The target is a mycothiol-dependent maleylpyruvate isomerase metal-binding domain-containing protein from Actinomycetes.

Target sequence: MSVARDERKALVDLMTELGPDAPTLCGTWTNRDLAAHLAIRERRPDTAPGILLKPFAKWSEKVQDDYAHKAWGELLELVRTPPFWIQPLDSYINTTEYFVHHEDVRRAQADWEPRPYDGKREHVLWKFLPFTARMTYRSSPVGVTLVRPDGAHIVAKPGANGVVITGEVAELVMLAFGRDQARVEYSGDADAVERVRSLNRSV

Starting nanobody binder, numbered sequentially along the chain: EVQLVESGGGLVQPGRSLTLSCAASGFILWFGNPGWYRQAPGKQRELVAAIDGGRIQYADSVKGRFTISRDNAKNSIYLQMNSLRPEDTALYYCAAFYYILNLSYWGQGTQVTVSS

This is the structural model for those sequences.
Amino acid sequence: MSVARDERKALVDLMTELGPDAPTLCGTWTNRDLAAHLAIRERRPDTAPGILLKPFAKWSEKVQDDYAHKAWGELLELVRTPPFWIQPLDSYINTTEYFVHHEDVRRAQADWEPRPYDGKREHVLWKFLPFTARMTYRSSPVGVTLVRPDGAHIVAKPGANGVVITGEVAELVMLAFGRDQARVEYSGDADAVERVRSLNRSV
Amino acid sequence: EVQLVESGGGLVQPGRSLTLSCAASGFILWFGNPGWYRQAPGKQRELVAAIDGGRIQYADSVKGRFTISRDNAKNSIYLQMNSLRPEDTALYYCAAFYYILNLSYWGQGTQVTVSS
């Protein structure tokens, strides 16, 4: 079973347990909003033009609203059961996505704790992290290097005298996706660290 | 190019009012569940007000004092802040989120300082 499938199942199971109104780390989104996102992302990519093009915006809004108001069980089943055409690409497009959103639901709970170490998950997340990190740190005014506790590293943004961010792979991934609750350590000049901490990391 | 630009911040006395504006370019703001967030020194960023489809949400601390509105033609949202208090002092951000893209777009922020 792939990491993407494992994270999808675990996320859907947790959402089932917590219900549609539980909070997430995604802005103001509840579990209902997050489930709608996950279902639309795979099933209704035709809503994307509405972000940029006014003639499509009302239709895209209608689709989002329809998904957000589906019966909870129906919405969860849409998330649990990926469209068949996703399956060949699932690990590449969904591993980090489902990991991050699984953590968004977990970490919104008051007493959350890091999950046990999982070597397969950590390996796959680390493999994809350079791509994500280069995107999300691209506007940094200084260099940014991400470092695991064992010393392995990724250069997210080249530059001399830059900032070093050290943490577990899961935490480096959550931080790269803009979750400032991630448990990491910053090293570097105080001004440089502050500039990196204040980056708007959109993906 | 995608931008969110906040404006209207400043220094005001307690009890006074301010109106914040956020204008979006490069994307359609109003279907992106737009909202206002704030971050006081030493605190985490928190929701102030958001428009989620047909629903408006406010933080408990601002209910009755703040009003969010939008102008789809100007691709903008606004935050009317009345009866300002020193604890409203913060950097105020505009943000939008889209279900399809799992994207958050954030502005650079506008400072609001409430001090006598």

All structures and binding outcomes here are computed predictions, not measurements.

Problem 1. Do tyrosine in place of Phe31 (CDR1) and leucine in place of Ile100 (CDR3) make the binder's association with the target less stable?

Solution. Yes, predicted stability falls, so the starting design remains the reference, the best design so far, on which each trial builds. Its Phe31 lies against target Gly50, Ile51, Ser60, Glu61 and Gln64, and its Ile100 against target Ile40, Arg41, Ala48 and Ile51. The variant cannot be placed reliably, leaving its contacts unknown.

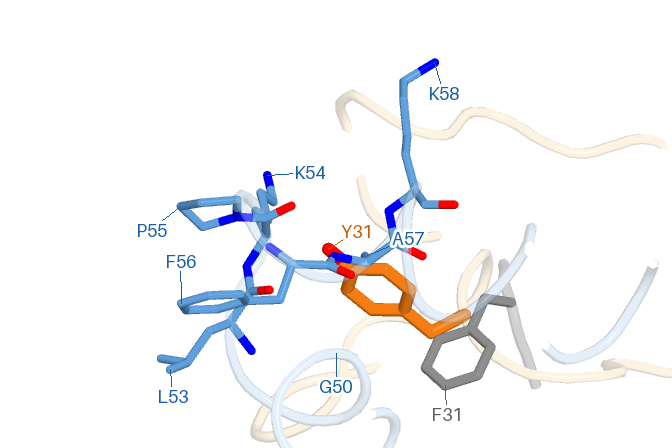
Tyrosine in place of Phe31, overlaid on the reference pose near target Gly50 and Ala57, with the old side chain gray, the new orange and target residues blue. Each close-up shows one of several predicted models, with close polar atoms joined by dashes; only those that persist from model to model count as bonds in the text.

Problem 2. With glutamate in place of Trp30 (CDR1) and serine in place of Asn102 (CDR3), is binding stronger or weaker?

Solution. Weaker, by prediction. In the reference, which stays, Trp30 covers target Ala57, Lys58 and Glu61, while Asn102 hydrogen-bonds to target Glu97 and His101. The variant's pose is uncertain, but glutamate offers less nonpolar surface and might repel target Glu61.

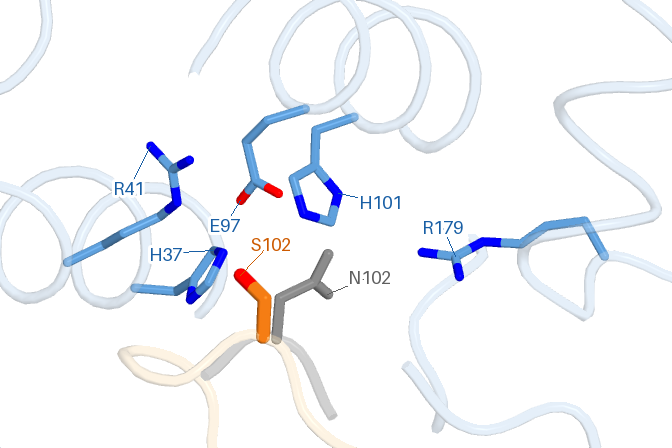
Serine in place of Asn102, overlaid on the reference pose near target His37, Glu97 and His101.

Problem 3. Given isoleucine in place of Tyr98 and aspartate in place of Tyr105, both in CDR3, would the binder hold on more firmly?

Solution. No, it is predicted to hold less firmly. The reference's Tyr98 touches target Ile51, whereas its Tyr105 has no consistent partner. Both rings might support the loop's shape, but there is no dependable new pose to check.

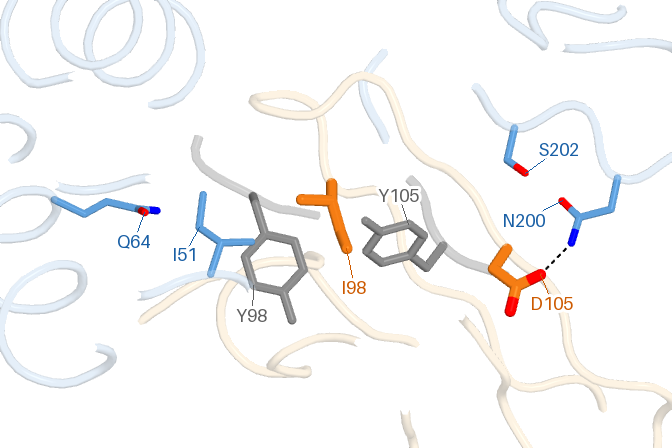
Isoleucine in place of Tyr98 and aspartate in place of Tyr105, with target Ile51, Gln64, Asn200 and Ser202.

Problem 4. Does leucine in place of Ile100, alone, make the association less stable?

Solution. Yes, modelled stability drops. Binder Ile100 nestles among target Ile40, Arg41, Ala48 and Ile51, while the leucine variant finds no convincing position. These side chains are similar in size and hydrophobicity, so isoleucine's shape, branching nearer the backbone, probably matters.

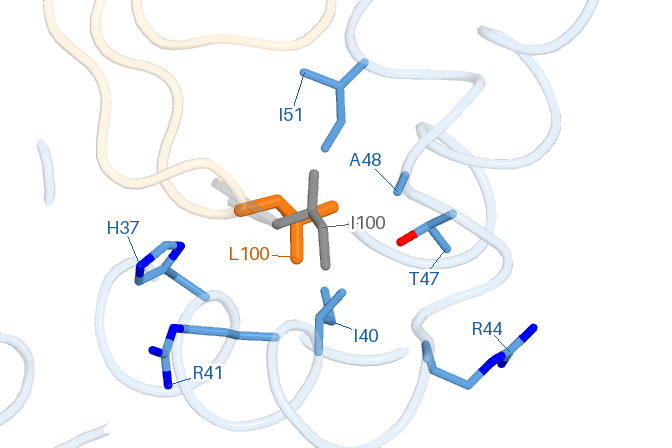
Leucine in place of Ile100, with target Ile40, Arg41, Ala48 and Ile51.

Problem 5. Is binding stronger or weaker with asparagine in place of Gly53 (CDR2) and glycine in place of Ser104 (CDR3)?

Solution. Predicted binding is stronger, and this variant becomes the reference. Binder Asn53 brushes target Asp33, Asp65 and Ala68, and Gly104 grazes target Ser202 as serine did. Binder Leu103 gains packing against that serine, while Ile28 loses target Leu52 and Phe31 stops packing against target Gln64. These modest differences do not clearly explain the gain.

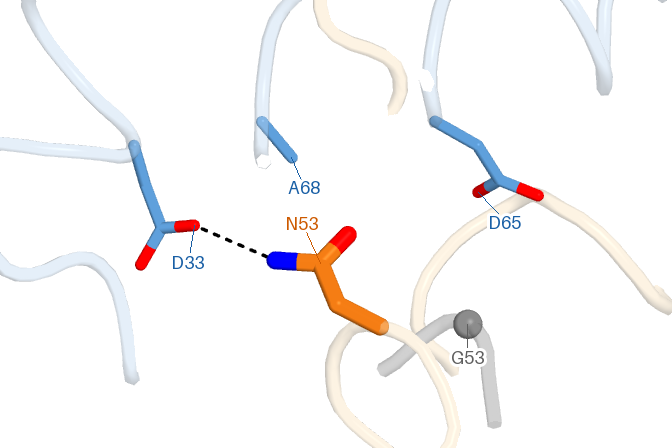
Asparagine in place of Gly53, with target Asp33, Asp65 and Ala68.

Problem 6. Would leucine in place of Gly26 and asparagine in place of Trp30, both in CDR1, give a firmer hold?

Solution. No, the computed hold is far looser, with no reliable pose. The reference's Gly26 only skims target Leu52, but its Trp30 rests along target Ala57, Lys58 and Glu61. Losing the broad ring or glycine's backbone freedom could be responsible.

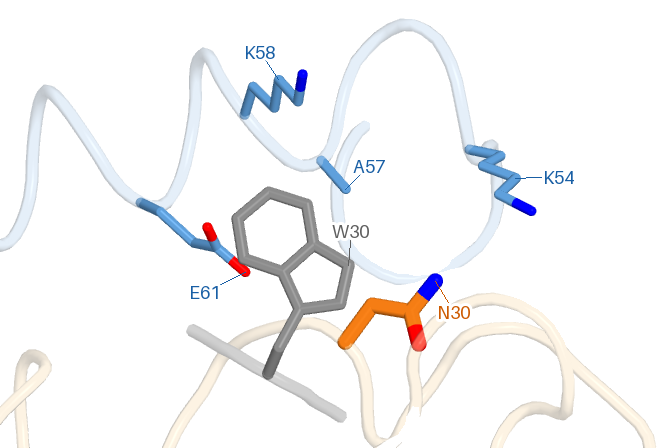
Asparagine in place of Trp30, with target Ala57, Lys58 and Glu61.

Problem 7. Do tryptophan in place of Phe27 (CDR1) and lysine in place of Asn53 destabilize the association?

Solution. Yes, it is predicted to be far less stable. In the reference, Phe27 leans on target Ile51 and Asn53 makes only glancing contact. Tryptophan may be too bulky here, although the variant's placement is unresolved and lysine could share the blame.

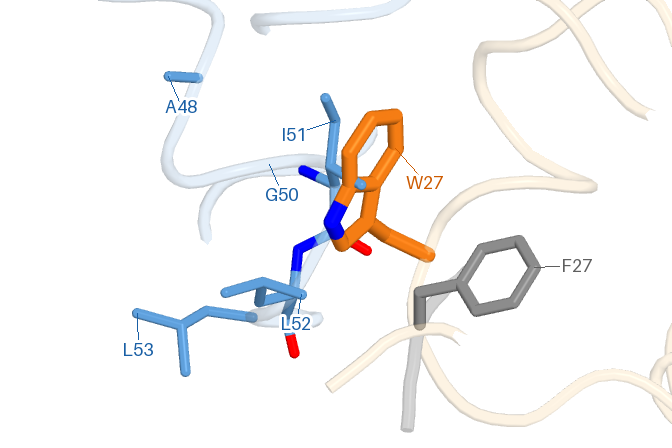
Tryptophan in place of Phe27, overlaid on the reference pose near target Ile51 and Leu52.

Problem 8. Which describes binding with aspartate in place of Ile28 (CDR1) and phenylalanine in place of Tyr98: stronger or weaker?

Solution. Far weaker in the prediction, with no settled pose. The reference's Ile28 meets target Ile51, Lys54 and Ala57 and hydrogen-bonds backbone to backbone with Ile51, which binder Tyr98 also touches. Burying a charge there is plausibly costly, though the lost tyrosine hydroxyl may matter too.

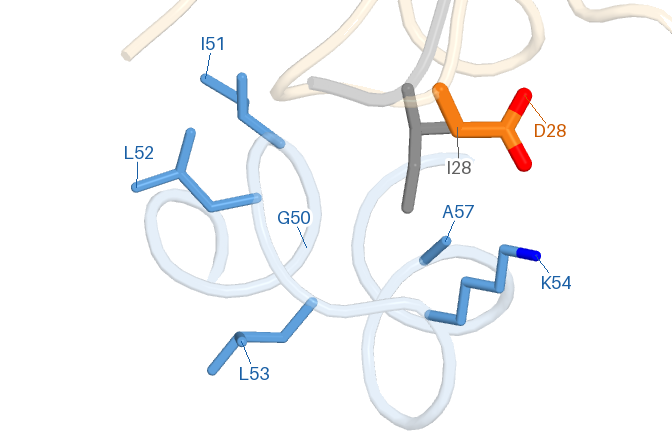
Aspartate in place of Ile28, overlaid on the reference pose near target Ile51, Lys54 and Ala57.

Problem 9. Would the current reference hold on more firmly with tyrosine in place of Phe31 and leucine in place of Ile100?

Solution. No, far less firmly, as modelled. The reference's Phe31 sits against target Gly50, Ile51, Ala57, Ser60 and Glu61, and its Ile100 against target Ile40, Arg41 and Ala48. Again this pair yields no trustworthy pose, and trial 4 suggests that leucine contributes.

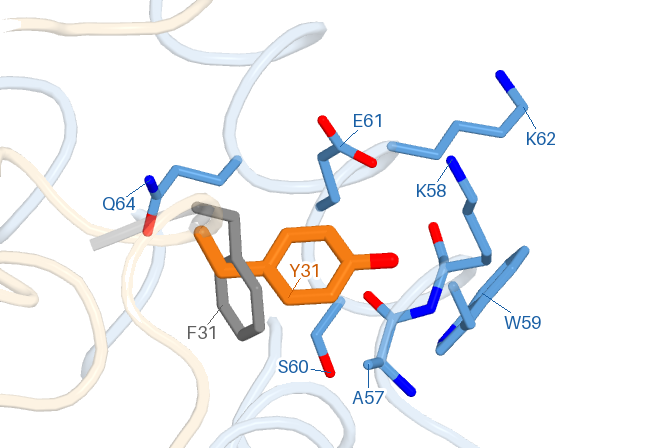
Tyrosine in place of Phe31, overlaid on the reference pose near target Ala57, Ser60 and Glu61.

Problem 10. Do lysine in place of Asn53 and serine in place of Ile100 make the association less stable?

Solution. Yes, computed stability declines. Binder Ser100 trades isoleucine's packing for a hydrogen bond to target His37, and Lys53 scarcely reaches target Gln64. The pose shifts: binder Arg55 gains a salt bridge to target Asp33, but Phe27 loses target Ile51 and Trp30 loses target Ala57. The new polar contacts apparently do not repay the lost packing.

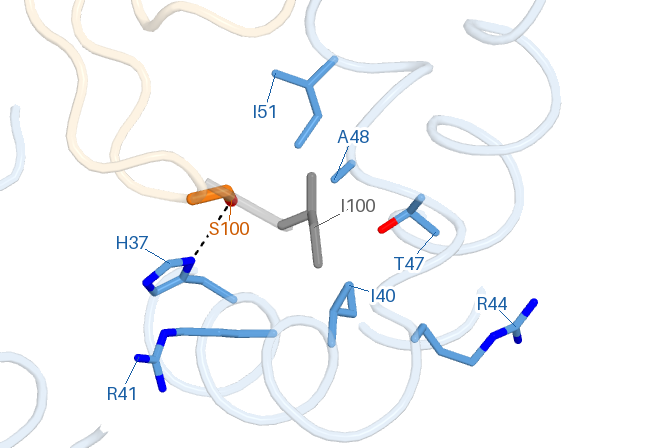
Serine in place of Ile100, with target His37, Ile40, Arg41 and Ala48.

Problem 11. With tyrosine in place of Phe31 and arginine in place of Tyr99 (CDR3), is binding stronger or weaker?

Solution. Predicted binding is far weaker. The reference's Tyr99 fits among target Trp29, Asp33, Ala36, His37, Ile40, Gln64 and Ala68, hydrogen-bonding to Asp33. Flexible arginine probably fills this space poorly, but the variant's contacts are unknown and the change at binder position 31 may contribute.

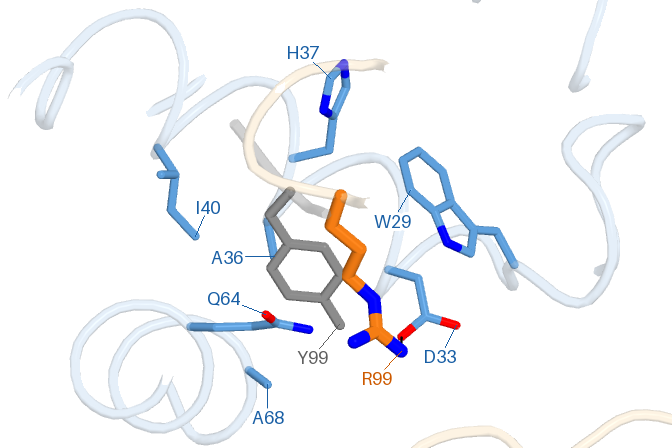
Arginine in place of Tyr99, with target Trp29, Asp33, His37 and Gln64.

Problem 12. Would glutamate in place of Trp30 and phenylalanine in place of Tyr98 give a firmer hold?

Solution. No, a far looser hold is expected, and the pose is undetermined. Phenylalanine retains the ring with which binder Tyr98 meets target Ile51, while glutamate would put an acid where Trp30 meets target Glu61. Repulsion is plausible, but neither change is tested alone.

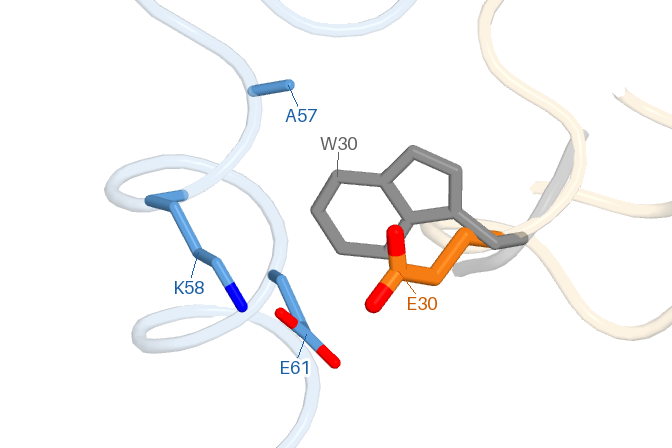
Glutamate in place of Trp30, overlaid on the reference pose near target Ala57, Lys58 and Glu61.

Problem 13. Does proline in place of Phe31 make the association less stable?

Solution. No, predicted stability is about the same, and the reference stays. Proline gives up target Gly50, Ile51, Ser60 and Glu61 but keeps Ala57 and the backbone hydrogen bond to Gln64. Binder Ile28 regains target Leu52. The aromatic ring thus seems replaceable, perhaps because proline's rigidity compensates.

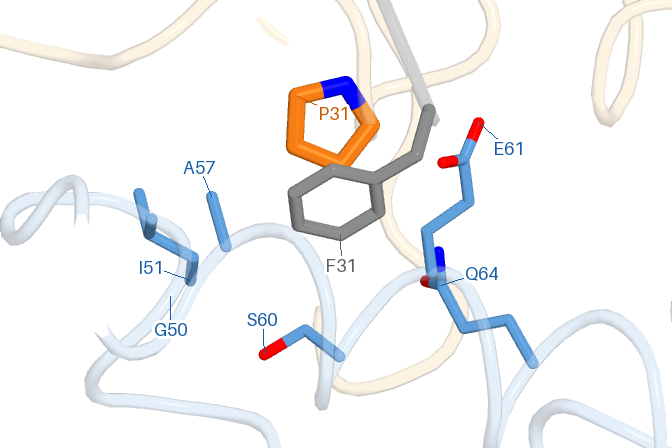
Proline in place of Phe31, with target Ala57, Ser60 and Gln64.

Problem 14. Is binding stronger or weaker with leucine in place of the binder's Asn33 (CDR1)?

Solution. Stronger, as computed, and this variant becomes the reference. Asparagine hardly meets target Gln64, whereas leucine settles against target Trp29, a suitable nonpolar partner. The pose shifts, bringing binder Phe27 and Ile28 onto target Leu52, while Ile28 and Trp30 leave target Ala57 and Phe31 swaps its hydrogen bond to target Gln64 for packing. Either leucine's own contact or this repositioning could explain the gain.

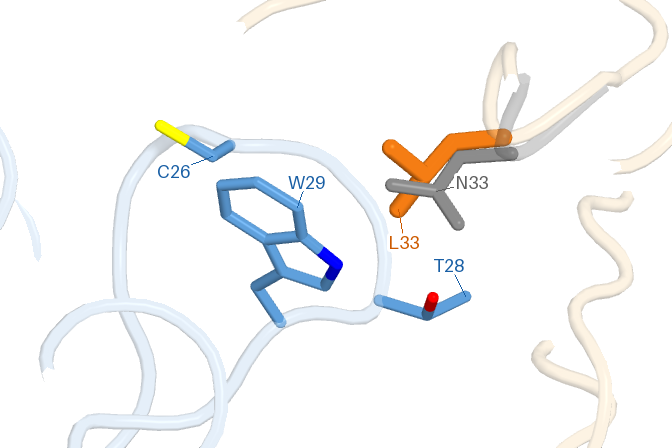
Leucine in place of Asn33, with the earlier binder overlaid on the new pose near target Thr28 and Trp29.

Problem 15. With tyrosine in place of both Asn53 and Arg55 in CDR2, would the binder hold on more firmly?

Solution. No, far less firmly, by prediction. The reference's Asn53 now lacks a steady partner, but its Arg55 forms a salt bridge with target Asp33 and a hydrogen bond to target Thr28's backbone. Losing that positive charge is a likely cost, though the variant has no credible pose.

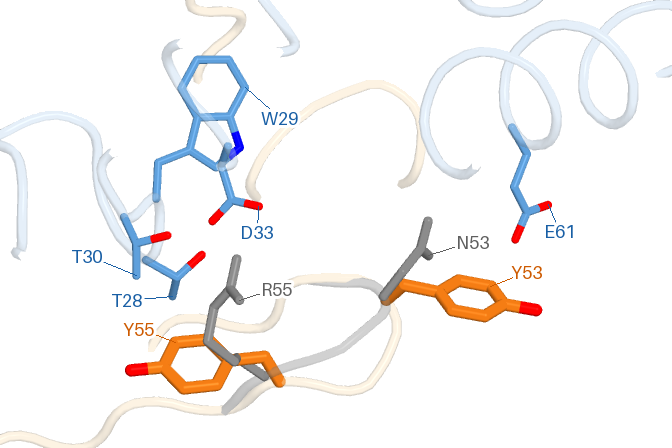
Tyrosine in place of Asn53 and Arg55, overlaid on the reference pose near target Thr28, Asp33 and Glu61.

Problem 16. Do threonine in place of Ile28 and tyrosine in place of Phe31 destabilize the association?

Solution. Yes, the modelled association is less stable. Binder Thr28 merely grazes target Lys54, losing isoleucine's packing and backbone hydrogen bond with target Ile51, which binder Phe27 also leaves. Binder Tyr31 hydrogen-bonds to target Glu61's backbone, seemingly too little to compensate.

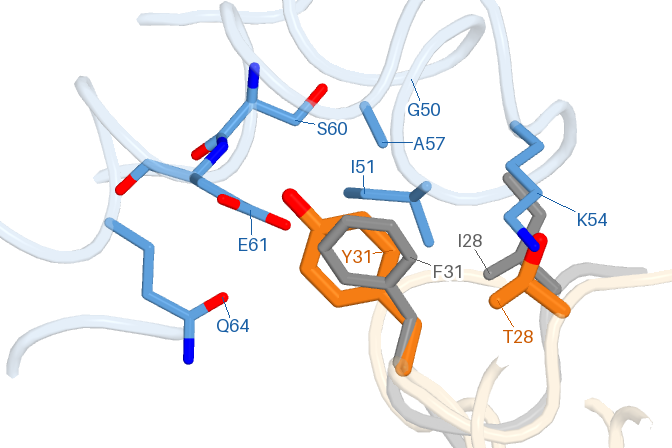
Threonine in place of Ile28 and tyrosine in place of Phe31, with target Ile51, Lys54 and Glu61.

Problem 17. With arginine in place of Gly54 (CDR2) and serine in place of Asn102, is binding stronger or weaker?

Solution. Predicted binding is far stronger, and both changes are kept. Where glycine had no steady contact, binder Arg54 forms a salt bridge with target Asp33 and lies along target Ala68 and His69. Binder Ser102 keeps asparagine's hydrogen bond to target Glu97 but loses those to Val203. The shifted pose returns binder Ile28 and Trp30 to target Ala57 and restores Phe31's hydrogen bond to target Gln64, while Leu33 leaves target Trp29. Arginine's contacts offer a plausible explanation, but the trial does not separate the two changes.

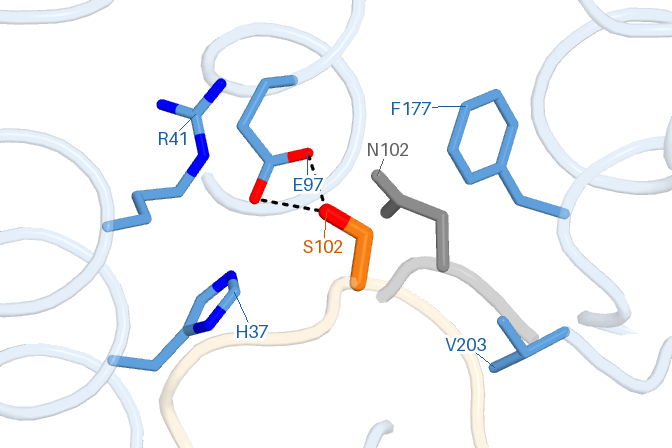
Serine in place of Asn102, with target His37, Glu97 and Val203.

The best design overall carries Leu33, Asn53, Arg54, Ser102 and Gly104, and is predicted to bind far better than the start.

Its sequence: EVQLVESGGGLVQPGRSLTLSCAASGFILWFGLPGWYRQAPGKQRELVAAIDNRRIQYADSVKGRFTISRDNAKNSIYLQMNSLRPEDTALYYCAAFYYILSLGYWGQGTQVTVSS

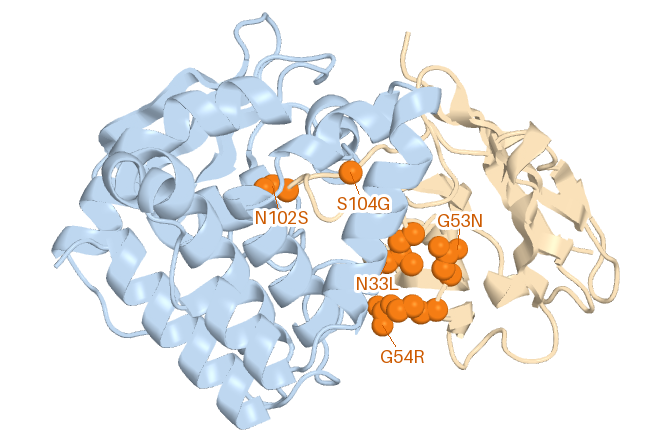
The whole final complex, with the target pale blue, the binder pale orange and side chains that differ from the start as orange spheres.

For this target, the predictions favor closely fitted nonpolar contacts bordered by complementary polar groups. In CDR3, they favor tyrosine at 99, reaching target Trp29, Asp33 and His37, and isoleucine at 100, against target Ile40, Arg41 and Ala48. A small polar residue at 102 bonds to target Glu97, and Gly104 pairs backbones with target Val203. In CDR1, hydrophobic Phe27 and Ile28 cover target Ile51, and Trp30 meets target Ala57 and Glu61. Binder position 31 accepts phenylalanine or proline, and position 33 favors leucine over asparagine, although its direct contact does not persist. In CDR2, the favored design sets Arg54 and Arg55 against target Asp33, with Asn53 hydrogen-bonding to target Glu61 and Asp65.

The clearest thing to avoid is leucine at binder position 100, which lowers predicted binding on its own. On evidence from paired changes only, the predictions also disfavor small polar or acidic residues at 28 and 30, tyrosine at 31, and giving up Arg55 or Tyr99.